# Mutating a minibinder against LacB

The target was the bacterial galactose-6-phosphate isomerase subunit LacB: MVISIGCDHIVPDIKMKISEYLKSKGHTVIDNGTYDFVRTHYPIFGKAAAEKVASGEADLGVILCGTGVGISNSANKVKGIRAALVRDVGTARYAKEYLNANVIAVGGRITGIGLIENIIDVFLEAKYKPTKENQEIIKGIDELIENDKGQFGNEHFFDEFIEKWDNGGYPKE

The starting design was a minibinder of 66 residues: GTRDPNDDPAEVERLRIRFGRLARRYYQRYGAEAISVMESYGVLDQQASAAELREFIAYAERKLAQ

Modelled complex:
């Protein structure tokens, strides 16, 4: 599969280890960053990773921050994305089988890496099981978000924010 | 802050930025080995000192020049 990944500055080490794990299992990885502990914000990388899934460039997404909460919320603002914040294999399976989740979010600071790998394995291997009920629910979820031409596909959406942080966020002492 | 309380915050910030750009290139070339090496230098840590950052940067620049 082609897997899109992203994280904030809290867990770039965990994200890189997960990338190597996915490659070792024969997947192609699109790594949207970040790569270091320089302060940044999860909406940047949640959006980037999710848009690769929404465009069809990636089959599925895996996103991380400290708890997974904020990056999951951010990904869910991208039209066509159903990001599931999970902490165990049971909810990962449910998210895929019942809701056809296309992005999984985990908290890299609160979940051991072995469990994260198990969660991802289950999410990738589980198959959506369509029923009339869950198809109607999924359609309702997907219709909550409209495309925003200024947001979707705009790689510069956060440019002013990124430039401020790259320059220290404080132009004077 | 860093593990070295004597570090200059402005110097650490410059080193962190340089580290981030270099770490991406180093990781892209060496994969899992790069992760182990960066961990051994203590640079996969928000508390990495200026000395630790400088040591890894010097090492990685030499490796990438090969």
């Amino acid at each position: 599969m082609v897997i899109s990944i992203g994280c904030d500055h809290i867990v770039p080490d965990i994200k890189m280890k997960i990338s190597e794990y996915l490659k070792s299992k024969g997947h192609t990885v699109i790594d949207n960053g970040t790569y270091d502990f320089v302060r940044t914000h999860y909406p940047i990388f949640g959006k980037a990773a999710a848009e690769k899934v929404a465009s069809g460039e990636a089959d599925l997404g895996v996103i991380l921050c400290g708890t997974g909460v904020g990056i999951s919320n951010s990904a869910n603002k991208v039209k066509g994305i159903r990001a599931a914040l999970v902490r165990d294999v049971g909810t990962a399976r449910y998210a895929k089988e019942y809701l056809n989740a296309n992005v999984i979010a985990v908290g890299g600071r609160i979940t051991g890496i072995g469990l994260i790998e198990n969660i991802i394995d289950v999410f990738l291997e589980a198959k959506y099981k369509p029923t009339k009920e869950n198809q109607e629910i999924i359609k309702g979820i997907d219709e909550l978000i409209e495309n925003d031409k200024g947001q979707f596909g705009n790689e510069h959406f956060f440019d002013e924010f990124i430039e401020k942080w790259d320059n220290g966020g404080y132009p004077k002492e | 802050g860093t593990r070295d309380p004597n570090d200059d915050p402005a110097e650490v910030e410059r080193l962190r930025i340089r580290f981030g750009r270099l770490a991406r290139r180093y990781y892209q070339r060496y994969g899992a080995e790069a992760i182990s090496v960066m961990e051994s230098y203590g640079v996969l840590d928000q508390q990495a000192s200026a000395a630790e950052l400088r040591e890894f940067i010097a090492y990685a620049e030499r490796k990438l020049a090969q």

The site combined a target helix bearing D13, M16, K17, S19 and E20 with a loop bearing Y35, D36, F37 and V38. The binder's first helix lay along the target loop and reached the target helix through Y27. Its second helix faced the target helix, and the loop after it touched target D13 and F37.

All structures and binding outcomes here were computed, not measured. Each mutant was built on the best design so far, called the current lead, and compared with it.

## A32->T + Q46->G + S49->T

Binder A32 rested against target E20, and binder Q46 against target F37, while S49 had no regular partner. Introducing the three mutations decreased the predicted affinity. The model could not place the mutant with confidence. Crowding at position 32 or lost packing at 46 might have contributed, but this mutant could not separate them.

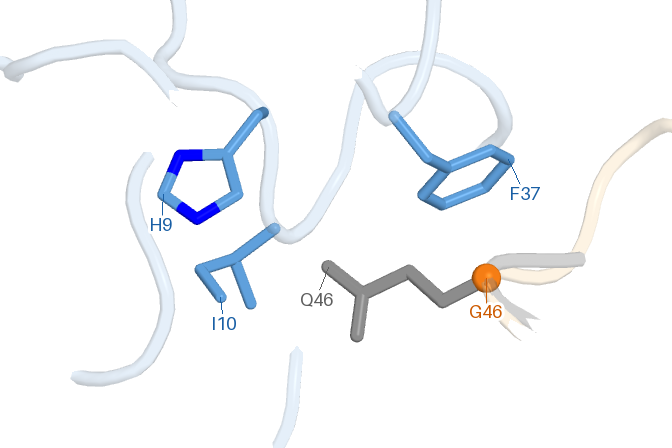
Q46->G, overlaid on the lead's pose near target H9, I10 and F37, with the old side chain in gray, the new in orange and the target's residues in blue. Each close-up shows one of several predicted models, with close polar atoms joined by dashes; the text follows the consensus of the predictions, so the two can differ.

## Y41->F

Binder Y41, in the second helix, made no consistent contact with the target. Removing its hydroxyl was expected to leave the complex about as strong as before. F41 found no partner either, which probably explained the indifference. The starting design remained the lead.

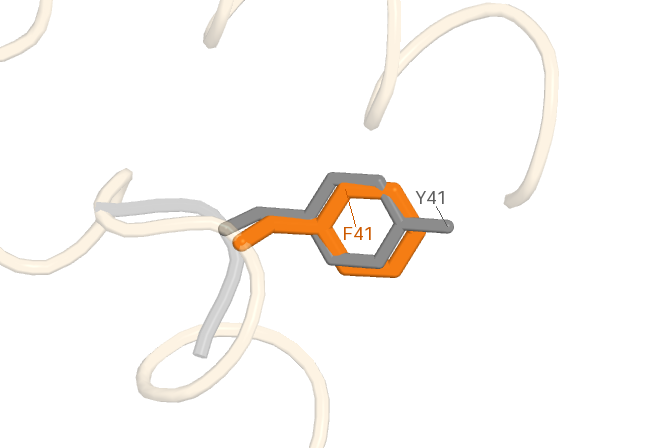
Y41->F, with no target residue near enough to be drawn.

## Y27->H

Binder Y27 packed against target M16 and E20 and hydrogen-bonded to S19, E20 and the M16 backbone. Per the model, histidine here probably enhanced recognition of the target, and the mutation was carried forward.

H27 kept the M16 packing and the E20 hydrogen bond, and now both packed against and hydrogen-bonded to target Y35. Elsewhere, binder F19 met target F37, and binder R24 bonded to the backbone of target D31. The smaller ring, with two nitrogens available for hydrogen bonds, seemed to link the target's helix and loop while letting its neighbors settle in.

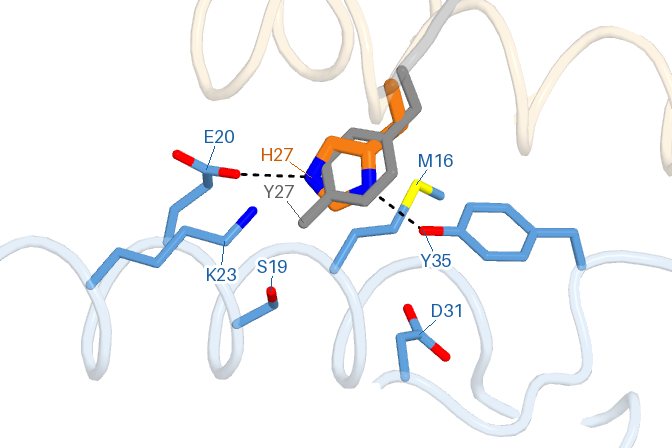
Y27->H among target M16, S19, E20, D31 and Y35.

## G20->R + A32->S

Binder G20 only grazed target Y35 and D36. Binder A32 packed on target E20 and hydrogen-bonded to it through the backbone. For binding, the pair presumably made the mutant inferior to the current lead. R20 formed a salt bridge with target D36, but S32 retained little contact with E20. Either mutation could have been responsible, and a new salt bridge evidently did not guarantee a gain.

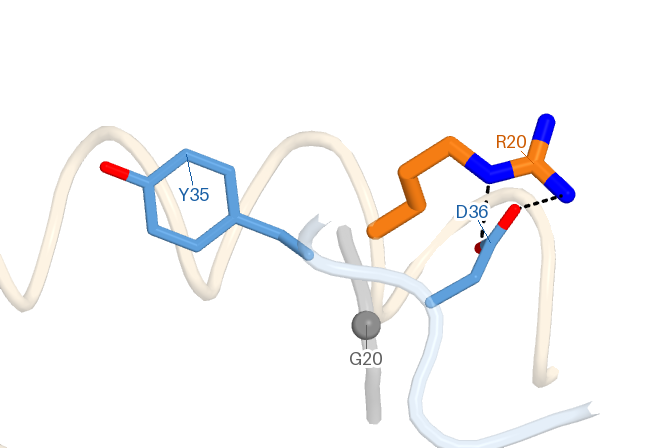
G20->R beside target Y35 and D36.

## R24->V + V43->F

Binder R24 lay against target Y35 and bonded to the D31 backbone, while binder V43 brushed target F37. Introducing both mutations sharply decreased the predicted affinity, and no reliable pose emerged. Valine lacks arginine's reach and hydrogen-bond donors, though the bulk of F43 could also have been at fault.

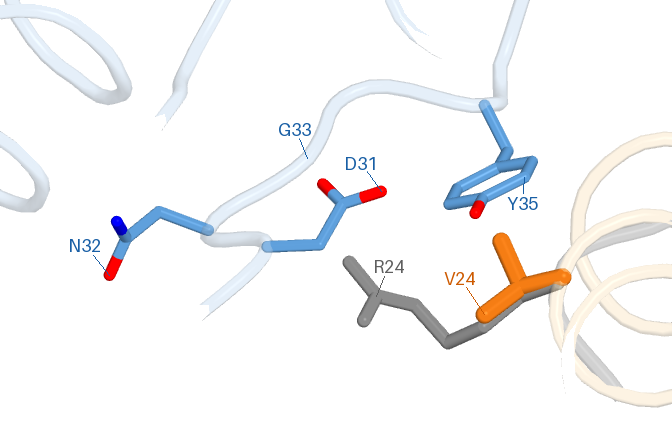
R24->V, overlaid on the lead's pose near target D31, N32, G33 and Y35.

## A23->R + I35->Q

Binder A23 made only glancing contact with target Y35, and binder I35 packed against target M16 and K17. Together the mutations were expected to weaken the complex greatly. The mutant's position on the target was uncertain. Both changes put a longer, polar side chain in place of a nonpolar one, and either might have disturbed the fit.

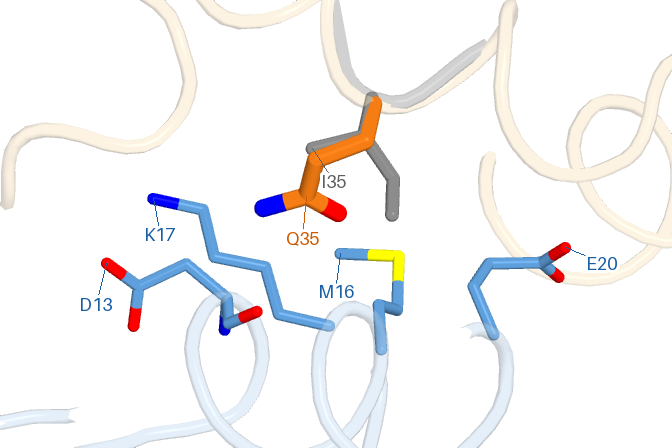
I35->Q, overlaid on the lead's pose near target D13, M16, K17 and E20.

## I35->K

Here binder I35, with its packing on target M16 and K17, was changed alone. Per the model, lysine probably impaired recognition severely, leaving no trustworthy pose. Methionine and the aliphatic stem of a lysine offer a greasy surface that suits isoleucine. A charged replacement would be costly to bury there and might be repelled by target K17.

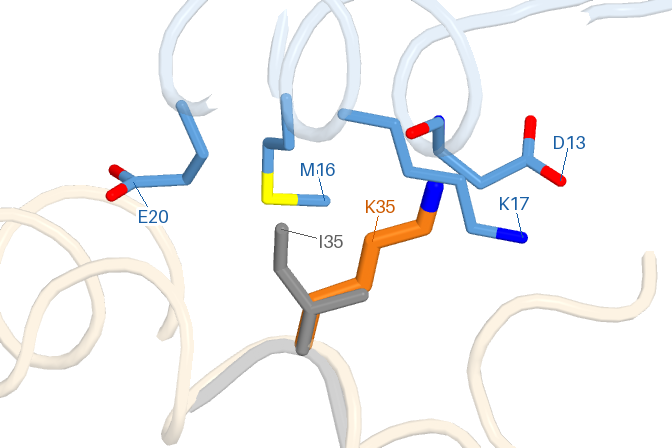
I35->K, overlaid on the lead's pose near target D13, M16, K17 and E20.

## E13->R + I17->R

In the first helix, binder E13 lay against target K172, and binder I17 just reached target V38. The two arginines presumably made this mutant a better binder than the current lead, and both were kept.

R17 formed salt bridges with target D36 and D166 and packed on V38, while R13 only skimmed V38. Binder F19 also picked up contact with target D36. A long, positive side chain between two acids was the likeliest source of the gain, although neither mutation was tested alone.

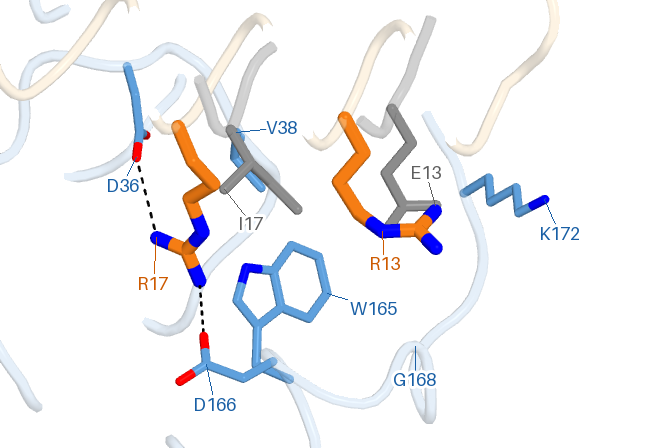
E13->R + I17->R near target D36, V38, W165, D166 and K172.

## Q46->G

Binder Q46, in the loop after the second helix, packed on target F37. Introducing glycine by itself decreased the predicted affinity. G46 hardly reached the ring, so the cost probably came from lost packing, perhaps along with a floppier loop.

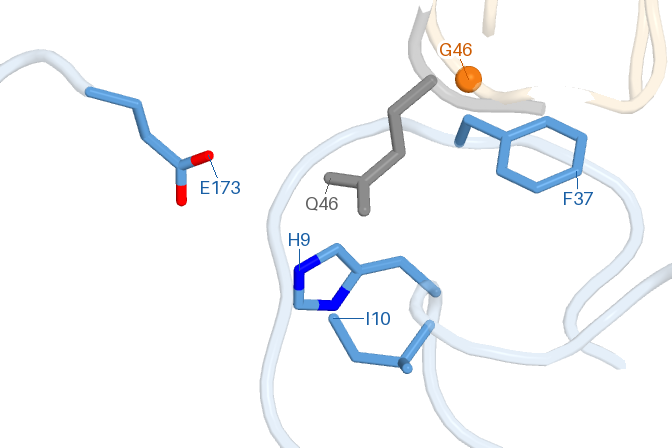
Q46->G near target H9, I10, F37 and E173.

## R13->S + R16->K

Binder R13 lightly touched target V38, and binder R16 packed on target F37 and V38. This pair was expected to weaken the complex. S13 made only faint contacts, and K16 kept V38 but lost F37. Binder R17 gained packing on target W165 but gave up its salt bridge with D36. That indirect loss may have mattered, though it could not be assigned to either mutation.

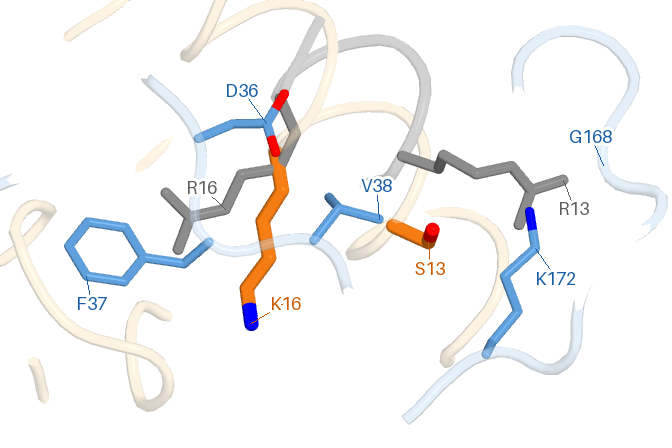
R13->S + R16->K near target D36, F37, V38 and K172.

## P9->G + I35->K

Binder P9 had no lasting target contact, whereas I35 still sat against target M16 and K17. Per the model, the combination probably impaired recognition badly, and the mutant could not be placed reliably. I35->K had done the same alone, so little could be learned about P9->G.

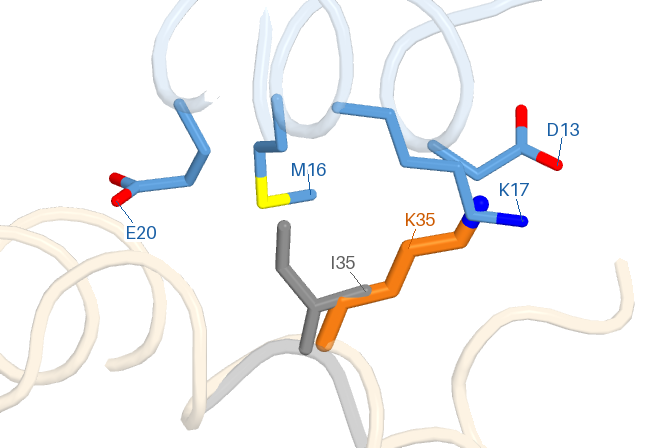
I35->K, overlaid on the lead's pose beside target D13, M16, K17 and E20.

## G20->Q + A23->V + Q46->I

Binder G20 and A23 both skirted target Y35, with G20 also near D36, and binder Q46 packed on target F37. As a binder, the triple mutant was presumably far inferior to the current lead.

Q20 hydrogen-bonded to target T34 and packed on Y35, D36 and W165. V23 met target M16 and Y35, and I46 kept F37. However, binder R17 lost target D36 and V38, with binder R16 taking over the D36 salt bridge, and binder F19 lost target F37. Added bulk at 20 and 23 may have nudged the first helix out of place.

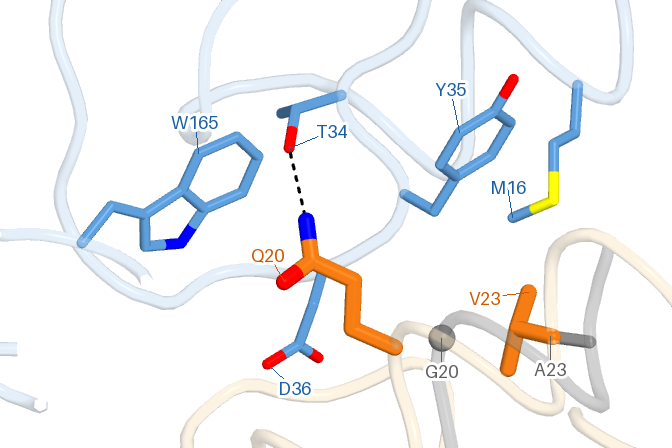
G20->Q + A23->V near target M16, T34, Y35, D36 and W165.

## R16->E

Binder R16 lay against target F37 and V38. Reversing its charge left the predicted affinity about unchanged, so the lead stayed. E16 kept V38 and formed a salt bridge with target K172, and binder Q46 bonded to the backbone of target H9. Those gains apparently offset the loss of packing between position 16 and target F37, and between binder F19 and target D36.

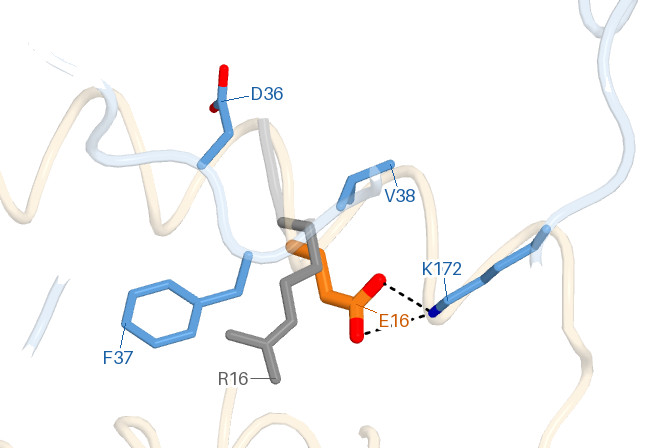
R16->E near target D36, F37, V38 and K172.

## R16->E + S36->P + Y41->F

Binder R16 again started against target F37 and V38, while S36 and Y41 in the second helix had no regular partners. The three mutations were expected to strengthen the complex, and all were carried forward.

E16 again paired with target K172, and neither P36 nor F41 made steady target contact. Binder L44 gained packing on target M16, while binder F19 lost target D36. Since R16->E and Y41->F had each been neutral alone, proline may have helped by reshaping the second helix. It was never isolated, however, and the combination might have been necessary.

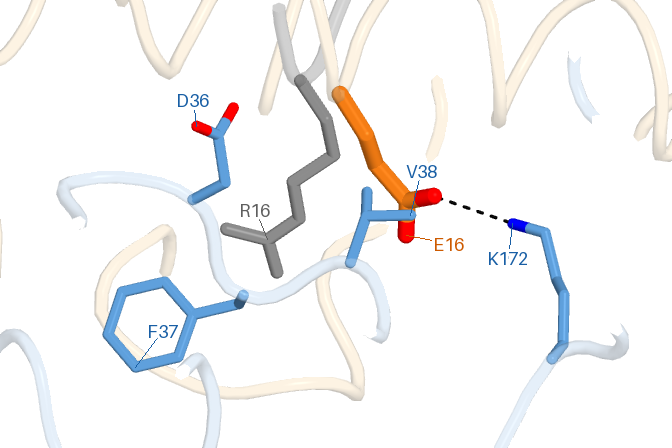
R16->E in the triple mutant, near target D36, F37, V38 and K172.

## H27->Y

Binder H27 packed on target M16 and Y35 and hydrogen-bonded to E20 and Y35. Per the model, restoring tyrosine probably impaired recognition greatly. Y27 engaged target M16 and E20 but not Y35. Three other pairings vanished: binder F19 with target F37, binder R24 with target D31, and binder L44 with target M16. F19 regained target D36. The reversal supported the idea that histidine let the surrounding interface seat properly.

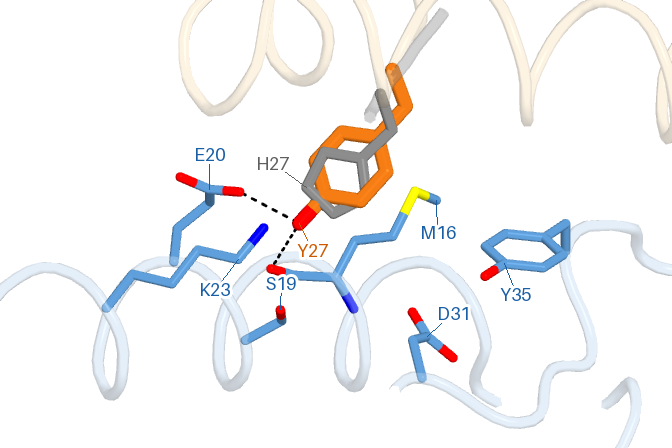
H27->Y among target M16, S19, E20, D31 and Y35.

## V12->Q + G31->K

Binder V12 brushed target K172, and binder G31, in the turn between the helices, brushed target E20. The pair presumably made binding far poorer than in the current lead. Q12 had no steady partner, and K31 still only grazed E20. The contacts did not explain so large a drop. Glycine can adopt backbone angles that lysine finds costly, so the turn may have suffered.

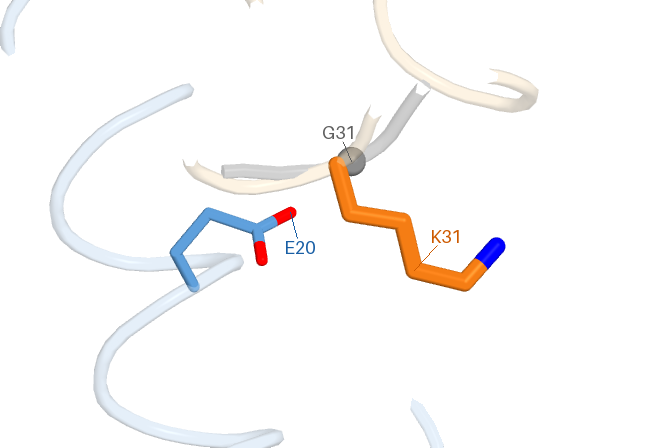
G31->K beside target E20.

## I35->H

Binder I35 still packed against target M16 and K17. Introducing histidine greatly decreased the predicted affinity and left the pose unresolved. Like lysine and glutamine, this polar side chain was probably a poor substitute for branched, nonpolar packing.

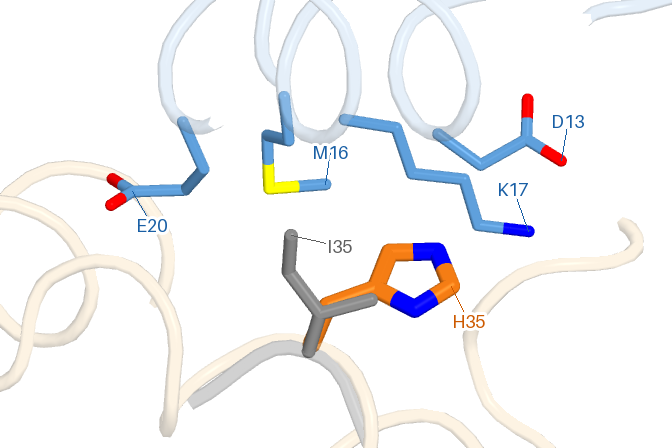
I35->H, overlaid on the lead's pose near target D13, M16, K17 and E20.

## R17->F + Q46->F

Binder R17 formed salt bridges with target D36 and D166 and lay against W165. Binder Q46 packed on target F37 and hydrogen-bonded to its backbone. The two phenylalanines were expected to weaken the complex severely, and the model found no dependable pose. Neither ring could replace the polar bonds of the old side chains, but their separate costs were unknown.

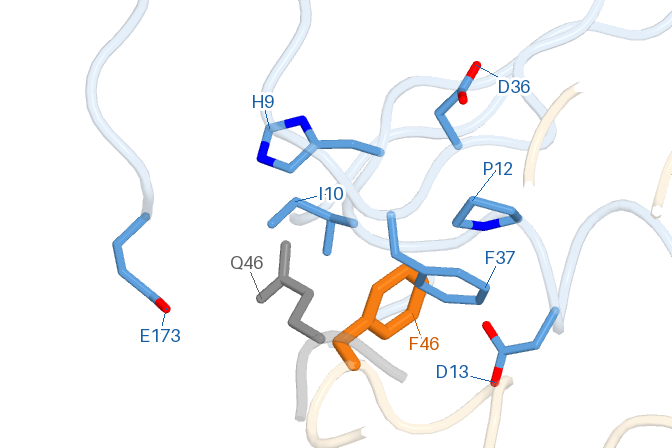
Q46->F, overlaid on the lead's pose near target H9, I10, D13, D36 and F37.

## A23->L + Q46->N + Q47->N

Binder A23 lay at the edge of target Y35, Q46 packed on and bonded to target F37, and Q47 had no regular partner. Per the model, these mutations probably impaired recognition greatly.

L23 packed on target M16, Y35 and F37, and binder I35 gained target E20. The shorter N46 still touched F37 but lost the hydrogen bond, N47 stayed free, and binder L44 lost target M16. Crowding by leucine and the missing bond were both plausible causes.

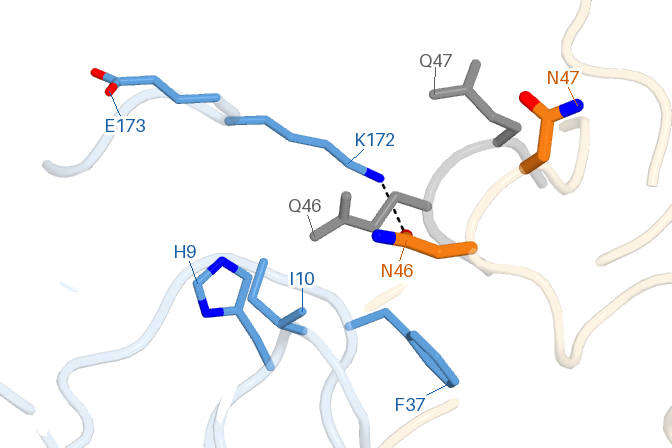
Q46->N + Q47->N near target H9, I10, F37, K172 and E173.

## The final design

The best design combined E13->R + R16->E + I17->R + Y27->H + S36->P + Y41->F: GTRDPNDDPAEVRRLERRFGRLARRYHQRYGAEAIPVMESFGVLDQQASAAELREFIAYAERKLAQ

It was predicted to bind far better than the starting design, with a confidently modelled interface.

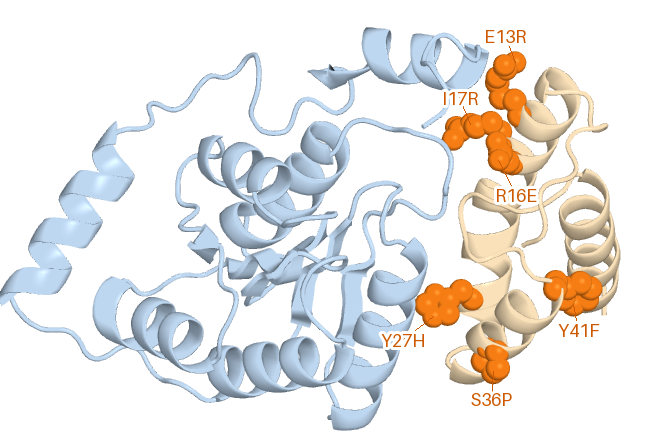
The final complex, with the target in pale blue, the binder in pale orange and side chains that differ from the start as orange spheres.

## What this target wants from a binder

The predictions favored a nonpolar center, with binder I35, M38 and L44 around target M16, and binder F19 and L44 against target F37. The clearest single-mutation evidence supported isoleucine at 35, histidine at 27 to link target E20 and Y35, and glutamine over glycine at 46 to hold target F37.

Around that center, the favored design matched charges: binder R17 with target D36 and D166, binder E39 with target K17, and binder E16 with target K172, though E16 brought no gain alone. Binder R24 reached the backbone of target D31, and a small A32 sat against target E20.

The predictions argued most firmly against polar or charged residues at binder position 35 and tyrosine at 27. Enlarging G20, A23, G31 or A32 also went with weaker predicted binding, but always alongside other mutations. New contacts were no assurance of improvement, especially when established ones were lost.